Antibody replacements against ferrous iron transport protein A

A phenylalanine on a strand of ferrous iron transport protein A, from Clostridia, meets both chains of the antibody Fv considered here. All structures and outcomes below are model predictions, and none has been tested by experiment.

Target: MTDTILPLSQLPNGAAGTIKYLTAQGQVRRHLLDLGLVAGSRIESIRRSPAGDPTAFNIRGAIIALRNEDADQIFITIDKTMEGKNECHR

Starting design: VH: EVQLVESGGSVVQPGRALRLSCAASGITGRELYTYWVRQAPGKGLEWLGYIRAASGSTYYADSVKGRFTISRDNSKNTLYLQMNSLRIEDTAVYYCAKFLLKSTGTYTRKVVWGQGTTVTVSS VL: QSVLTQPRSVSGSPGQSVTISCTGTSSDVVGLDLVSWYQQHPGKAPKFMIYDVSNRASGVPDRFSGSKSGNTASLIISGLQAEDEADYYCSSLGSSNRWVFGGGTQLTVL

Modelled complex:
Amino acid sequence: MTDTILPLSQLPNGAAGTIKYLTAQGQVRRHLLDLGLVAGSRIESIRRSPAGDPTAFNIRGAIIALRNEDADQIFITIDKTMEGKNECHR
Amino acid sequence: EVQLVESGGSVVQPGRALRLSCAASGITGRELYTYWVRQAPGKGLEWLGYIRAASGSTYYADSVKGRFTISRDNSKNTLYLQMNSLRIEDTAVYYCAKFLLKSTGTYTRKVVWGQGTTVTVSS
Amino acid sequence: QSVLTQPRSVSGSPGQSVTISCTGTSSDVVGLDLVSWYQQHPGKAPKFMIYDVSNRASGVPDRFSGSKSGNTASLIISGLQAEDEADYYCSSLGSSNRWVFGGGTQLTVL
């Protein structure tokens, strides 16, 4: 069983995952990396704004907001222990 | 059941335009992205571009950038491919493919393909 | 342009195992963790088989498996059956937010 990979923008509220890959380029990439969005970093989706954009994320204890445009450029493995924890564990 | 139906394929002359549609029904789960892919007769699959579900951002293969445009109408669950300045080498079967995140028990990915619509560019 | 290289053809007898490789270049290693495999029979749309290296899509028999090592992803088909005769494509995320397909591999079941 391997982890499912999806864009960060589609991480369900309250779910967590691990950064695998950034598709962002140039200054956007540098900015996202400076926020700690590097491969191996753990991230949790806290809450999407009522308008549907941006979403608040917890990255290593810091709360950041990302618009869908930026979050689309980050790929994560979704934490199976968070989603379906009691059903899909092992 | 998620189903995709492409339409709009026809025989056209070089230099003309054509719009393809990809109508989706029965969508369940979270949409990730939708591709346009083509396959020329006797050839492999060629990715043309996609649209990201969350942001609506579009990306294109170099072979079609500037000539093809992807758009969507979320009220009709329909994706469009506007093809301008068609060339003989654009002759192919055109498919759409939709990528979904399913969350029944575990997080899994599902990809649904349409049956394809044929575009023939000939003089 | 990112390139995924597959062998042009492979063959095997019923009951045997075959492996289809999909190799990216170092400049194009931008998501082999995102590699997917598709099966296509003549005249039909592609069928989603494997995603994110080794996850089987719903309804895919467990005789289909995937792996990767370095810049090469592999589709392994064990217990080969006649209906496995098809074209197989790998796909992954290339540079600049663009997806790419490998050139395809024709599997012949002898």
């Amino acid at each position: 069983m391997t982890d499912t990979i999806l864009p960060l923008s589609q991480l369900p509220n309250g779910a967590a995952g691990t950064i695998k890959y950034l598709t962002a380029q140039g200054q956007v990439r540098r900015h996202l990396l400076d926020l700690g969005l590097v491969a191996g970093s753990r991230i949790e989706s806290i809450r999407r704004s009522p308008a549907g954009d941006p979403t608040a994320f917890n990255i290593r204890g810091a709360i950041i907001a990302l618009r869908n445009e930026d979050a689309d450029q980050i790929f994560i493995t979704i934490d199976k222990t968070m989603e379906g924890k009691n059903e899909c564990h092992r | 059941e998620v189903q995709l139906v492409e339409s709009g394929g026809s025989v056209v002359q070089p230099g003309r335009a054509l719009r393809l549609s990809c109508a989706a029904s029965g969508i369940t789960g979270r949409e990730l992205y939708t591709y346009w892919v083509r396959q020329a007769p006797g050839k492999g699959l060629e990715w043309l571009g996609y649209i990201r579900a969350a942001s609506g951002s579009t990306y294109y293969a170099d072979s079609v950038k500037g000539r093809f445009t992807i758009s969507r109408d979320n009220s009709k669950n329909t994706l469009y491919l506007q093809m301008n300045s068609l060339r003989i080498e654009d002759t192919a079967v055109y498919y759409c493919a939709k990528f979904l995140l399913k969350s029944t028990g575990t997080y899994t990915r599902k990809v649904v393909w349409g049956q394809g619509t044929t575009v023939t560019v000939s003089s | 342009q990112s390139v995924l290289t597959q062998p042009r053809s492979v063959s095997g007898s019923p009951g045997q195992s075959v492996t289809i490789s999909c190799t990216g270049t170092s400049s194009d290693v931008v998501g082999l963790d995102l590699v997917s495999w598709y099966q296509q029979h003549p005249g039909k749309a592609p069928k989603f088989m494997i995603y994110d290296v080794s996850n089987r899509a719903s309804g895919v028999p467990d005789r289909f498996s995937g792996s990767k090592s370095g810049n090469t992803a592999s589709l392994i088909i064990s217990g080969l059956q006649a209906e496995d005769e098809a074209d197989y494509y790998c796909s992954s995320l290339g540079s600049s937010n663009r997806w790419v397909f490998g050139g395809g591999t024709q599997l012949t079941v002898l």

The prefixes H: and L: mark the antibody's heavy and light chains, each numbered sequentially, and target residues have no prefix. The phenylalanine is F75. Nearby, the antibody covers the target's N-terminal loop (including T4 to P7), helical Q10 and D72, and strand residues Y21 and I78. Each variant is made from the working design, the best so far, and succeeds it only if predicted to bind better.

Problem. H:L101 in CDR-H3 only grazes T4, L6 and Q10, and L:L32 in CDR-L1 has no steady contact. Do H:L101->W and L:L32->Y together impair binding?

Solution. No, they improve predicted binding, and both are kept. H:W101 packs against L6, Q10, P12 and I78 and hydrogen-bonds to Q10. L:Y32 rests on Y21 and T23, with a backbone hydrogen bond to Y21. The rings probably reach surface the leucines missed, though this variant cannot divide the credit.

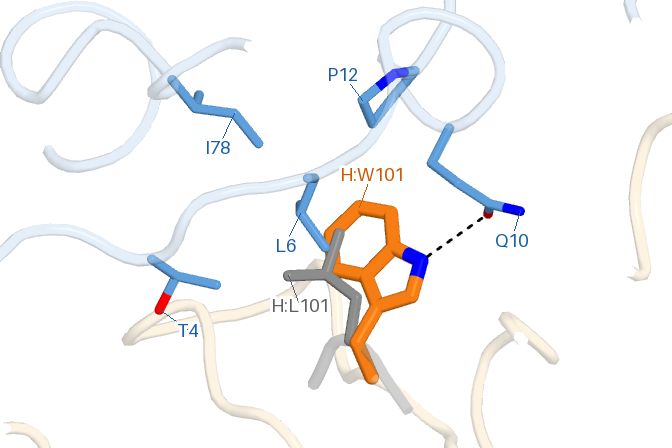
H:L101->W beside L6, Q10, P12 and I78, with the old side chain gray, the new one orange and target residues blue. Dashes in these pictures mark polar contacts in a single prediction; the text counts only contacts that most of the models share.

Problem. H:Y59 in CDR-H2 brushes Q73, while L:D52 in CDR-L2 lies against I5 and hydrogen-bonds to its backbone. Is the variant with H:Y59->K and L:D52->F a poorer binder than the working design?

Solution. Yes, it is predicted to be far poorer, and no reliable pose emerges. Phenylalanine cannot make the aspartate's hydrogen bond, but either replacement could be responsible.

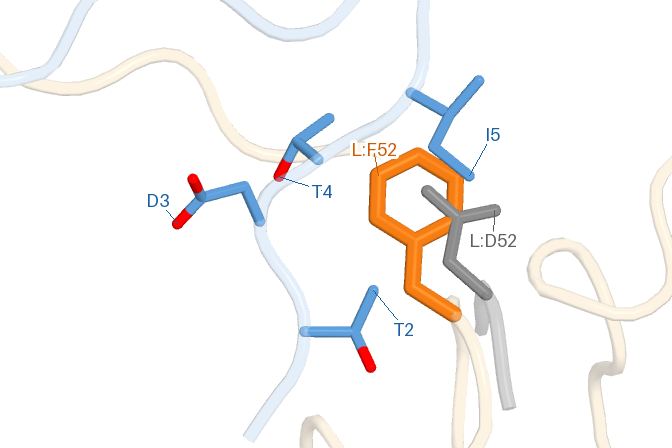
L:D52->F near T2, D3, T4 and I5, with the variant laid onto the earlier design's pose.

Problem. H:Y107 in CDR-H3 contacts I78 and E83, and its backbone hydrogen-bonds to T4. Is binding better after H:Y107->I, or not?

Solution. Better, by prediction, and the replacement is kept. Isoleucine retains the backbone bond and packs against both T4 and I78, while H:R109 also settles against T4. A compact, branched side chain seems to fit here, even though the salt bridge from L:D33 to K20 is lost.

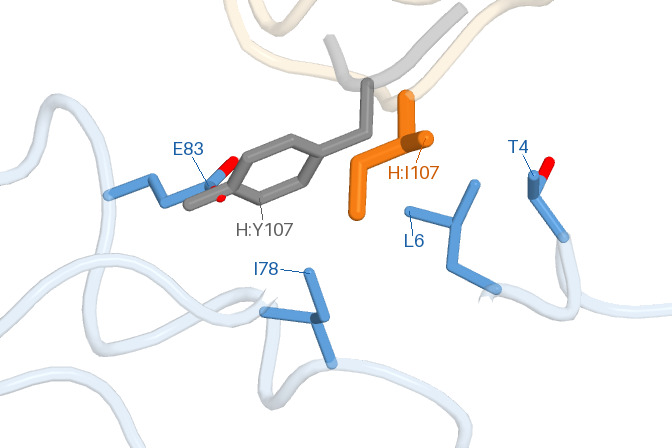
H:Y107->I among T4, L6, I78 and E83.

Problem. H:L32 in CDR-H1 sits against P7 and Q10. Does H:L32->F impair binding?

Solution. Yes, predicted binding is greatly impaired. The phenylalanine keeps P7 but trades Q10 for F75. In this setting the larger ring may be unable to sit where leucine does.

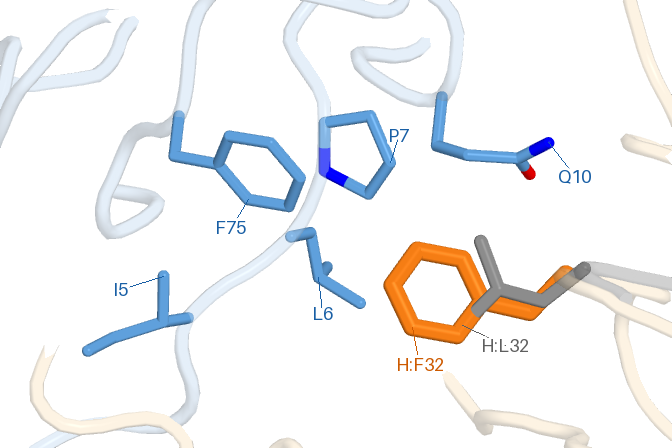
H:L32->F with I5, L6, P7, Q10 and F75.

Problem. L:S54 in CDR-L2 hydrogen-bonds to the backbone of T2. Is the L:S54->V variant a poorer binder?

Solution. No, it is modelled as about equivalent, so serine stays. Valine gives up the hydrogen bond and leans on M1 and T2, apparently an even exchange at the end of the target chain.

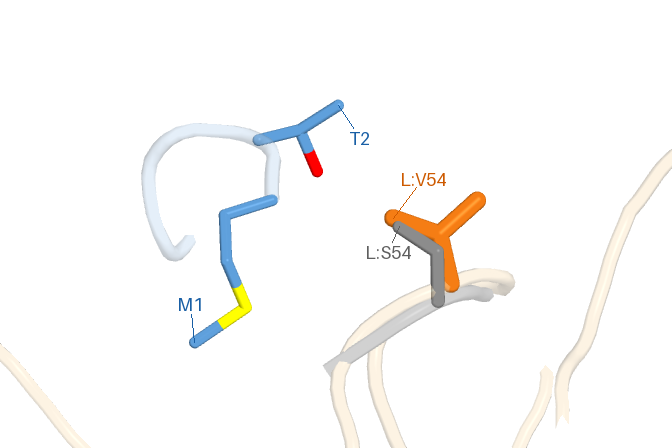
L:S54->V next to M1 and T2.

Problem. H:W101 packs against L6, Q10 and I78 and hydrogen-bonds to Q10. Is binding better after H:W101->M, or not?

Solution. Not better: it is predicted to be far worse. Methionine retains only L6, and new CDR-H3 contacts with K80 do not compensate. Being hydrophobic seems insufficient without the indole's breadth and its hydrogen-bond donor.

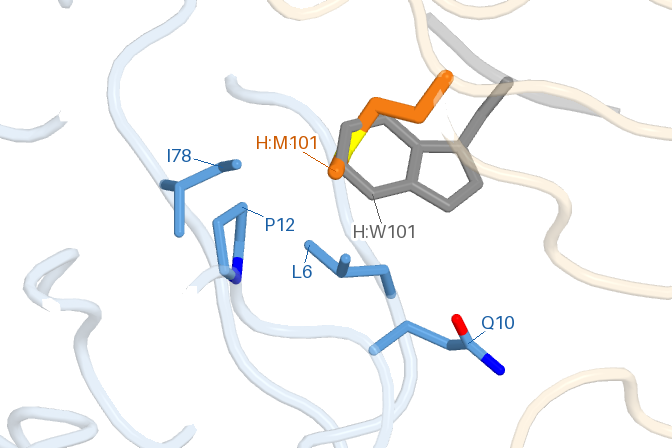
H:W101->M facing L6, Q10, P12 and I78.

Problem. H:R52 in CDR-H2 lies against D72 and hydrogen-bonds to its backbone. Does H:R52->Y impair binding?

Solution. Yes, severely in the model. Tyrosine contacts E69 and D72 without that bond, and the pose shifts, costing the backbone hydrogen bonds from H:E31 to Q10 and from H:A54 to N68. A positive hydrogen-bond donor probably helps hold the antibody on this acidic helix.

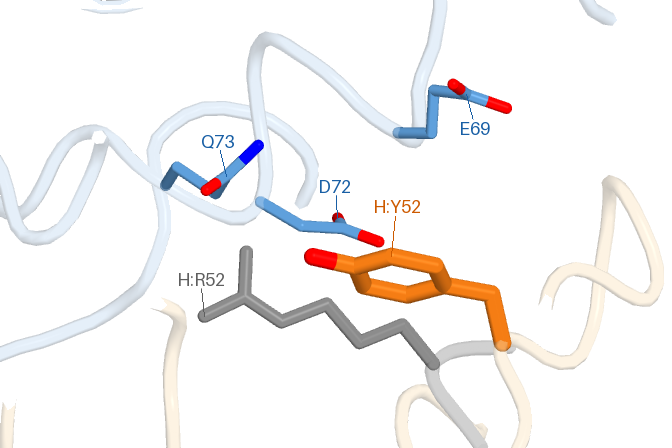
H:R52->Y near E69, D72 and Q73, with the old binder laid onto the new pose.

Problem. L:N97 in CDR-L3 hydrogen-bonds to T23 and Q73. Is the L:N97->H variant a poorer binder?

Solution. Yes, a poorer one by prediction. Histidine touches both residues but bonds only to Q73. The smaller amide may be better shaped to bridge them.

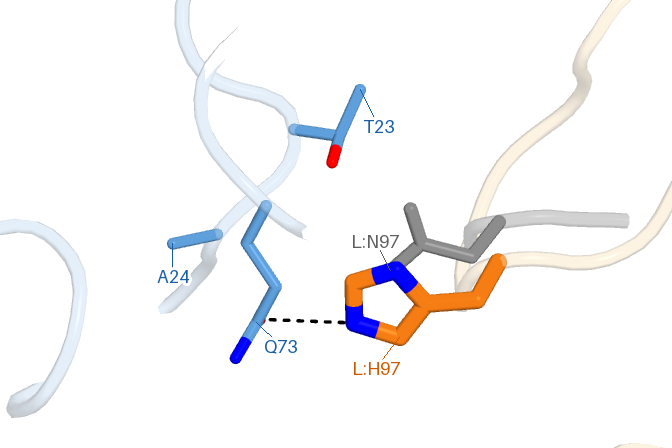
L:N97->H beside T23, A24 and Q73.

Problem. H:W101 spans L6, Q10 and I78. Is binding better after H:W101->L, which restores the starting residue, or not?

Solution. It is not; computed binding is far worse. Leucine merely skims T4 and L6 and offers Q10 no hydrogen bond. Since L:Y32 is still present, this variant shows that the tryptophan matters in its own right, probably by covering that patch.

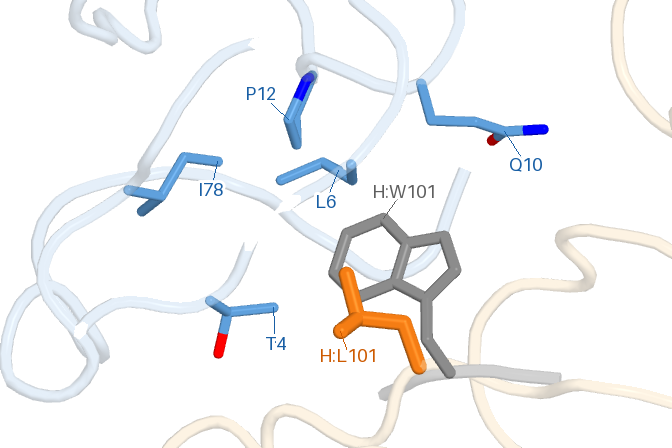
H:W101->L with T4, L6, Q10, P12 and I78.

Problem. H:S57 in CDR-H2 makes only glancing contact with E69. Does H:S57->Y impair binding?

Solution. Yes, predicted binding is impaired. Tyrosine does pack against E69, but H:R30 loses P12 and H:R109 loses T4. Covering a charged side chain with a ring may be worth less than the packing lost elsewhere.

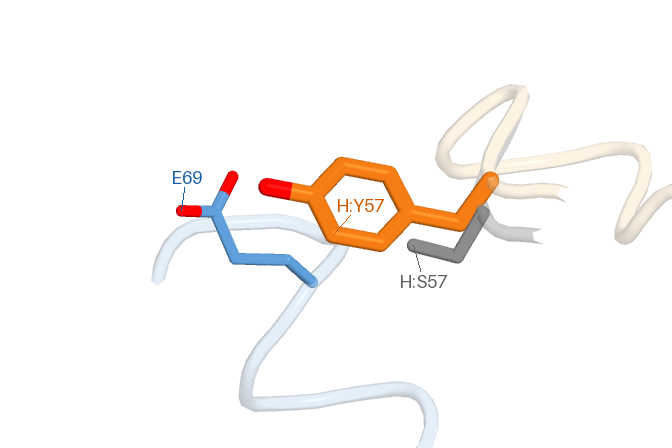
H:S57->Y next to E69.

Problem. H:Y33 in CDR-H1 lightly touches P7 and F75. Is the H:Y33->R variant a poorer binder?

Solution. Yes, it is expected to be much poorer. Arginine finds no steady partner, and the hydrogen bonds from H:R52 to D72 and from L:N97 to Q73 disappear. The tyrosine may support its neighbours, and a charge probably suits this nonpolar spot badly.

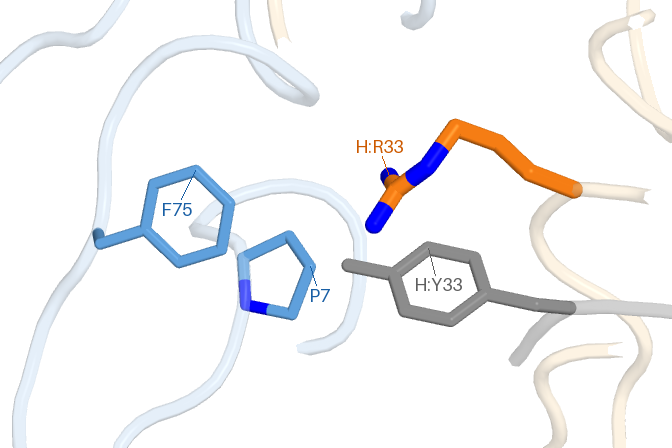
H:Y33->R near P7 and F75.

Problem. H:I107 packs against T4 and I78, and L:Y32 against Y21 and T23, each also making a backbone hydrogen bond. Is binding better after H:I107->Y with L:Y32->G, or not?

Solution. No, the prediction is far worse. H:Y107 keeps its backbone bond and I78 but loses the packing on T4, while glycine hardly reaches Y21. Tyrosine has already fared less well at H:107, so the loss of the light-chain ring may add to the damage, but its share is unknown.

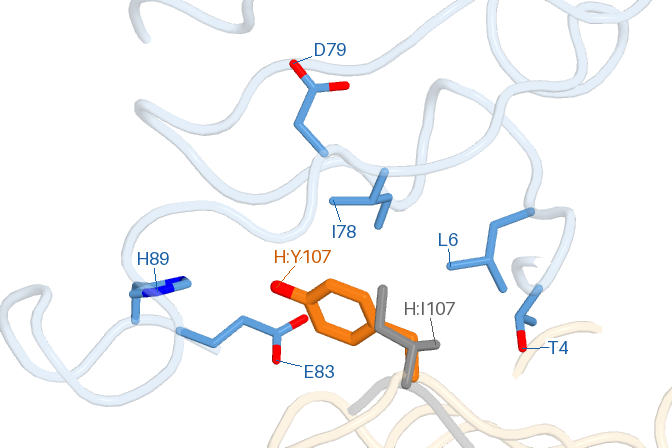
H:I107->Y among T4, L6, I78 and E83.

Problem. H:W101 covers L6, Q10 and I78, and L:Y32 covers Y21 and T23. Do H:W101->S and L:Y32->W together impair binding?

Solution. Yes, predicted binding suffers greatly, and the model cannot place the antibody with confidence. Shrinking H:101 is the likely cause, given the methionine and leucine results, so tryptophan at L:32 cannot be judged.

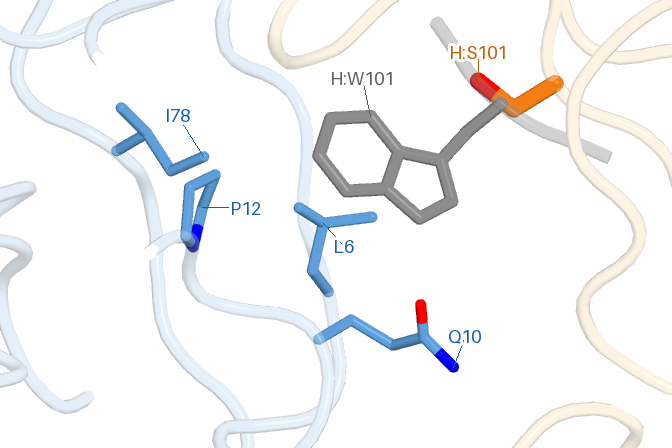
H:W101->S with L6, Q10, P12 and I78.

Problem. H:R109 in CDR-H3 rests on T4 and hydrogen-bonds to the backbone of I5. Is the H:R109->K variant a poorer binder?

Solution. No, it is predicted to be a better binder, and it becomes the working design. Lysine makes the same contacts, and H:L32 gains packing against L6. The slimmer cation may let the loops settle closer, though the contacts explain little of the gain.

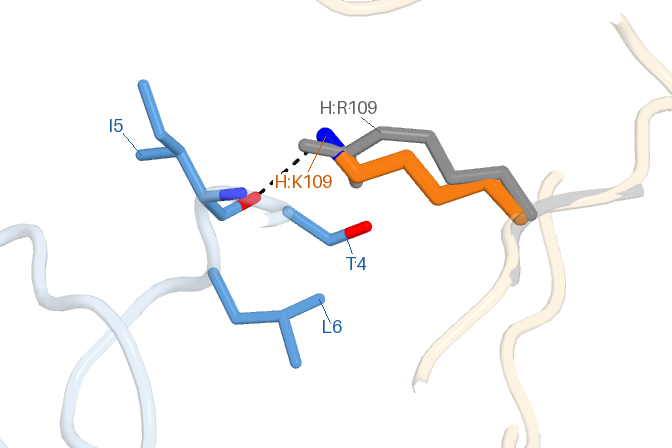
H:R109->K alongside T4, I5 and L6.

Problem. With H:K109 in place, H:L32 contacts L6, P7 and Q10. Is binding better after H:L32->F now, or not?

Solution. Not better; it is about unchanged in the model, and leucine stays. This time the ring keeps all of leucine's partners, although H:E31 and H:R52 lose hydrogen bonds involving backbone atoms. The earlier phenylalanine variant differs only at H:109, so room for the ring appears to depend on its surroundings.

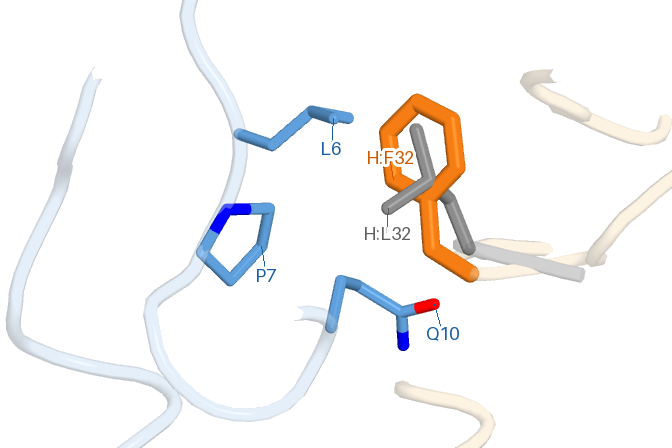
H:L32->F against L6, P7 and Q10.

Problem. H:R52 now forms a salt bridge with D72 as well as bonding to its backbone, and H:I107 packs against T4 and I78. Do H:R52->D and H:I107->F together impair binding?

Solution. Yes, modelled binding is badly impaired. H:D52 hydrogen-bonds to S9 but puts a negative charge near D72, and H:A54 loses N68. H:F107 keeps the isoleucine's contacts, so the charge reversal is the likelier cause, though it is not isolated.

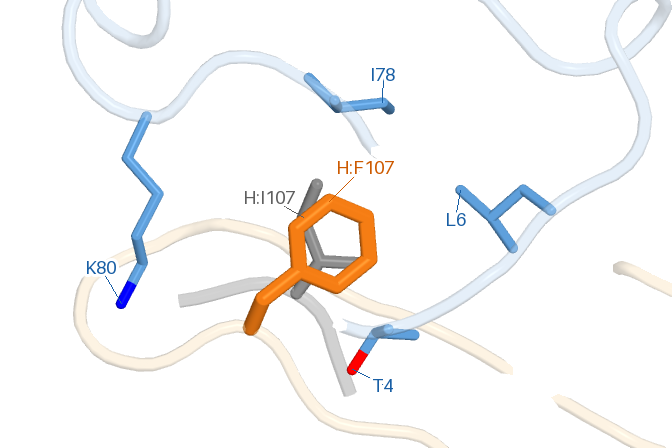
H:I107->F with T4, L6, I78 and K80.

Problem. L:L34 in CDR-L1 packs against I5 and F75. Is the L:L34->N variant a poorer binder?

Solution. Yes, predicted binding is poorer. Asparagine hydrogen-bonds to Y21 but gives up both hydrophobic partners, and H:R30 and H:W101 lose P12. The polar bond apparently does not repay the lost packing.

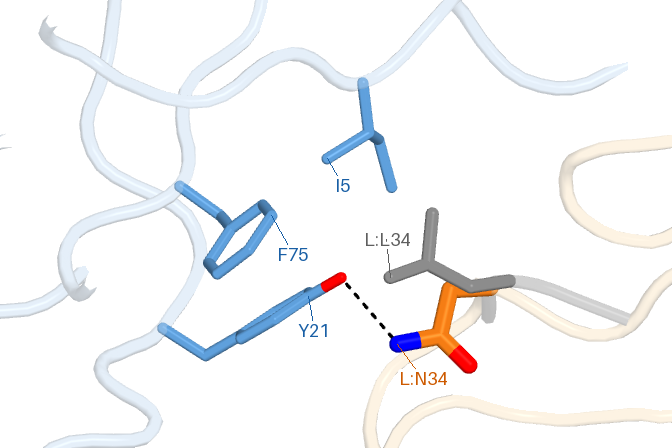
L:L34->N among I5, Y21 and F75.

The best design overall carries H:L101->W, L:L32->Y, H:Y107->I and H:R109->K. It is predicted to bind far better than the starting design, with a confidently modelled interface.

Final design: VH: EVQLVESGGSVVQPGRALRLSCAASGITGRELYTYWVRQAPGKGLEWLGYIRAASGSTYYADSVKGRFTISRDNSKNTLYLQMNSLRIEDTAVYYCAKFLWKSTGTITKKVVWGQGTTVTVSS VL: QSVLTQPRSVSGSPGQSVTISCTGTSSDVVGYDLVSWYQQHPGKAPKFMIYDVSNRASGVPDRFSGSKSGNTASLIISGLQAEDEADYYCSSLGSSNRWVFGGGTQLTVL

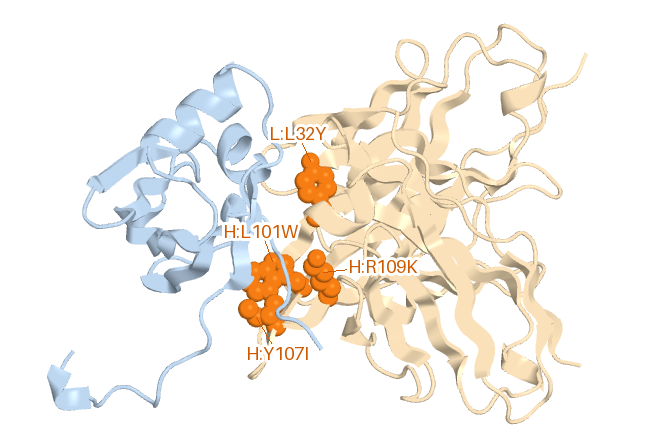
The whole final complex, with the target pale blue, the binder pale orange and the side chains that differ from the start as orange spheres.

Against this target, the predictions favor close packing supported by well-placed hydrogen bonds. The clearest preference is tryptophan at H:101, covering L6, Q10, P12 and I78 and bonding to Q10. Along the N-terminal loop they favor isoleucine over tyrosine at H:107 and lysine over arginine at H:109, with H:K109 and L:D52 bonding to the backbone of I5. The acidic helix suits arginine at H:52, facing D72, and T23 and Q73 suit asparagine at L:97. Around P7, I5 and F75, the favored side chains are leucine at H:32 and L:34 and tyrosine at H:33. L:Y32 packs against Y21 and T23, though its contribution is never tested alone.

The predictions argue against smaller residues at H:101, losing the positive charge at H:52, adding one at H:33, or making L:34 polar. Extra bulk is no general remedy: a ring fares worse at H:57 and L:97 and at best breaks even at H:32, while L:54 accepts serine or valine about equally.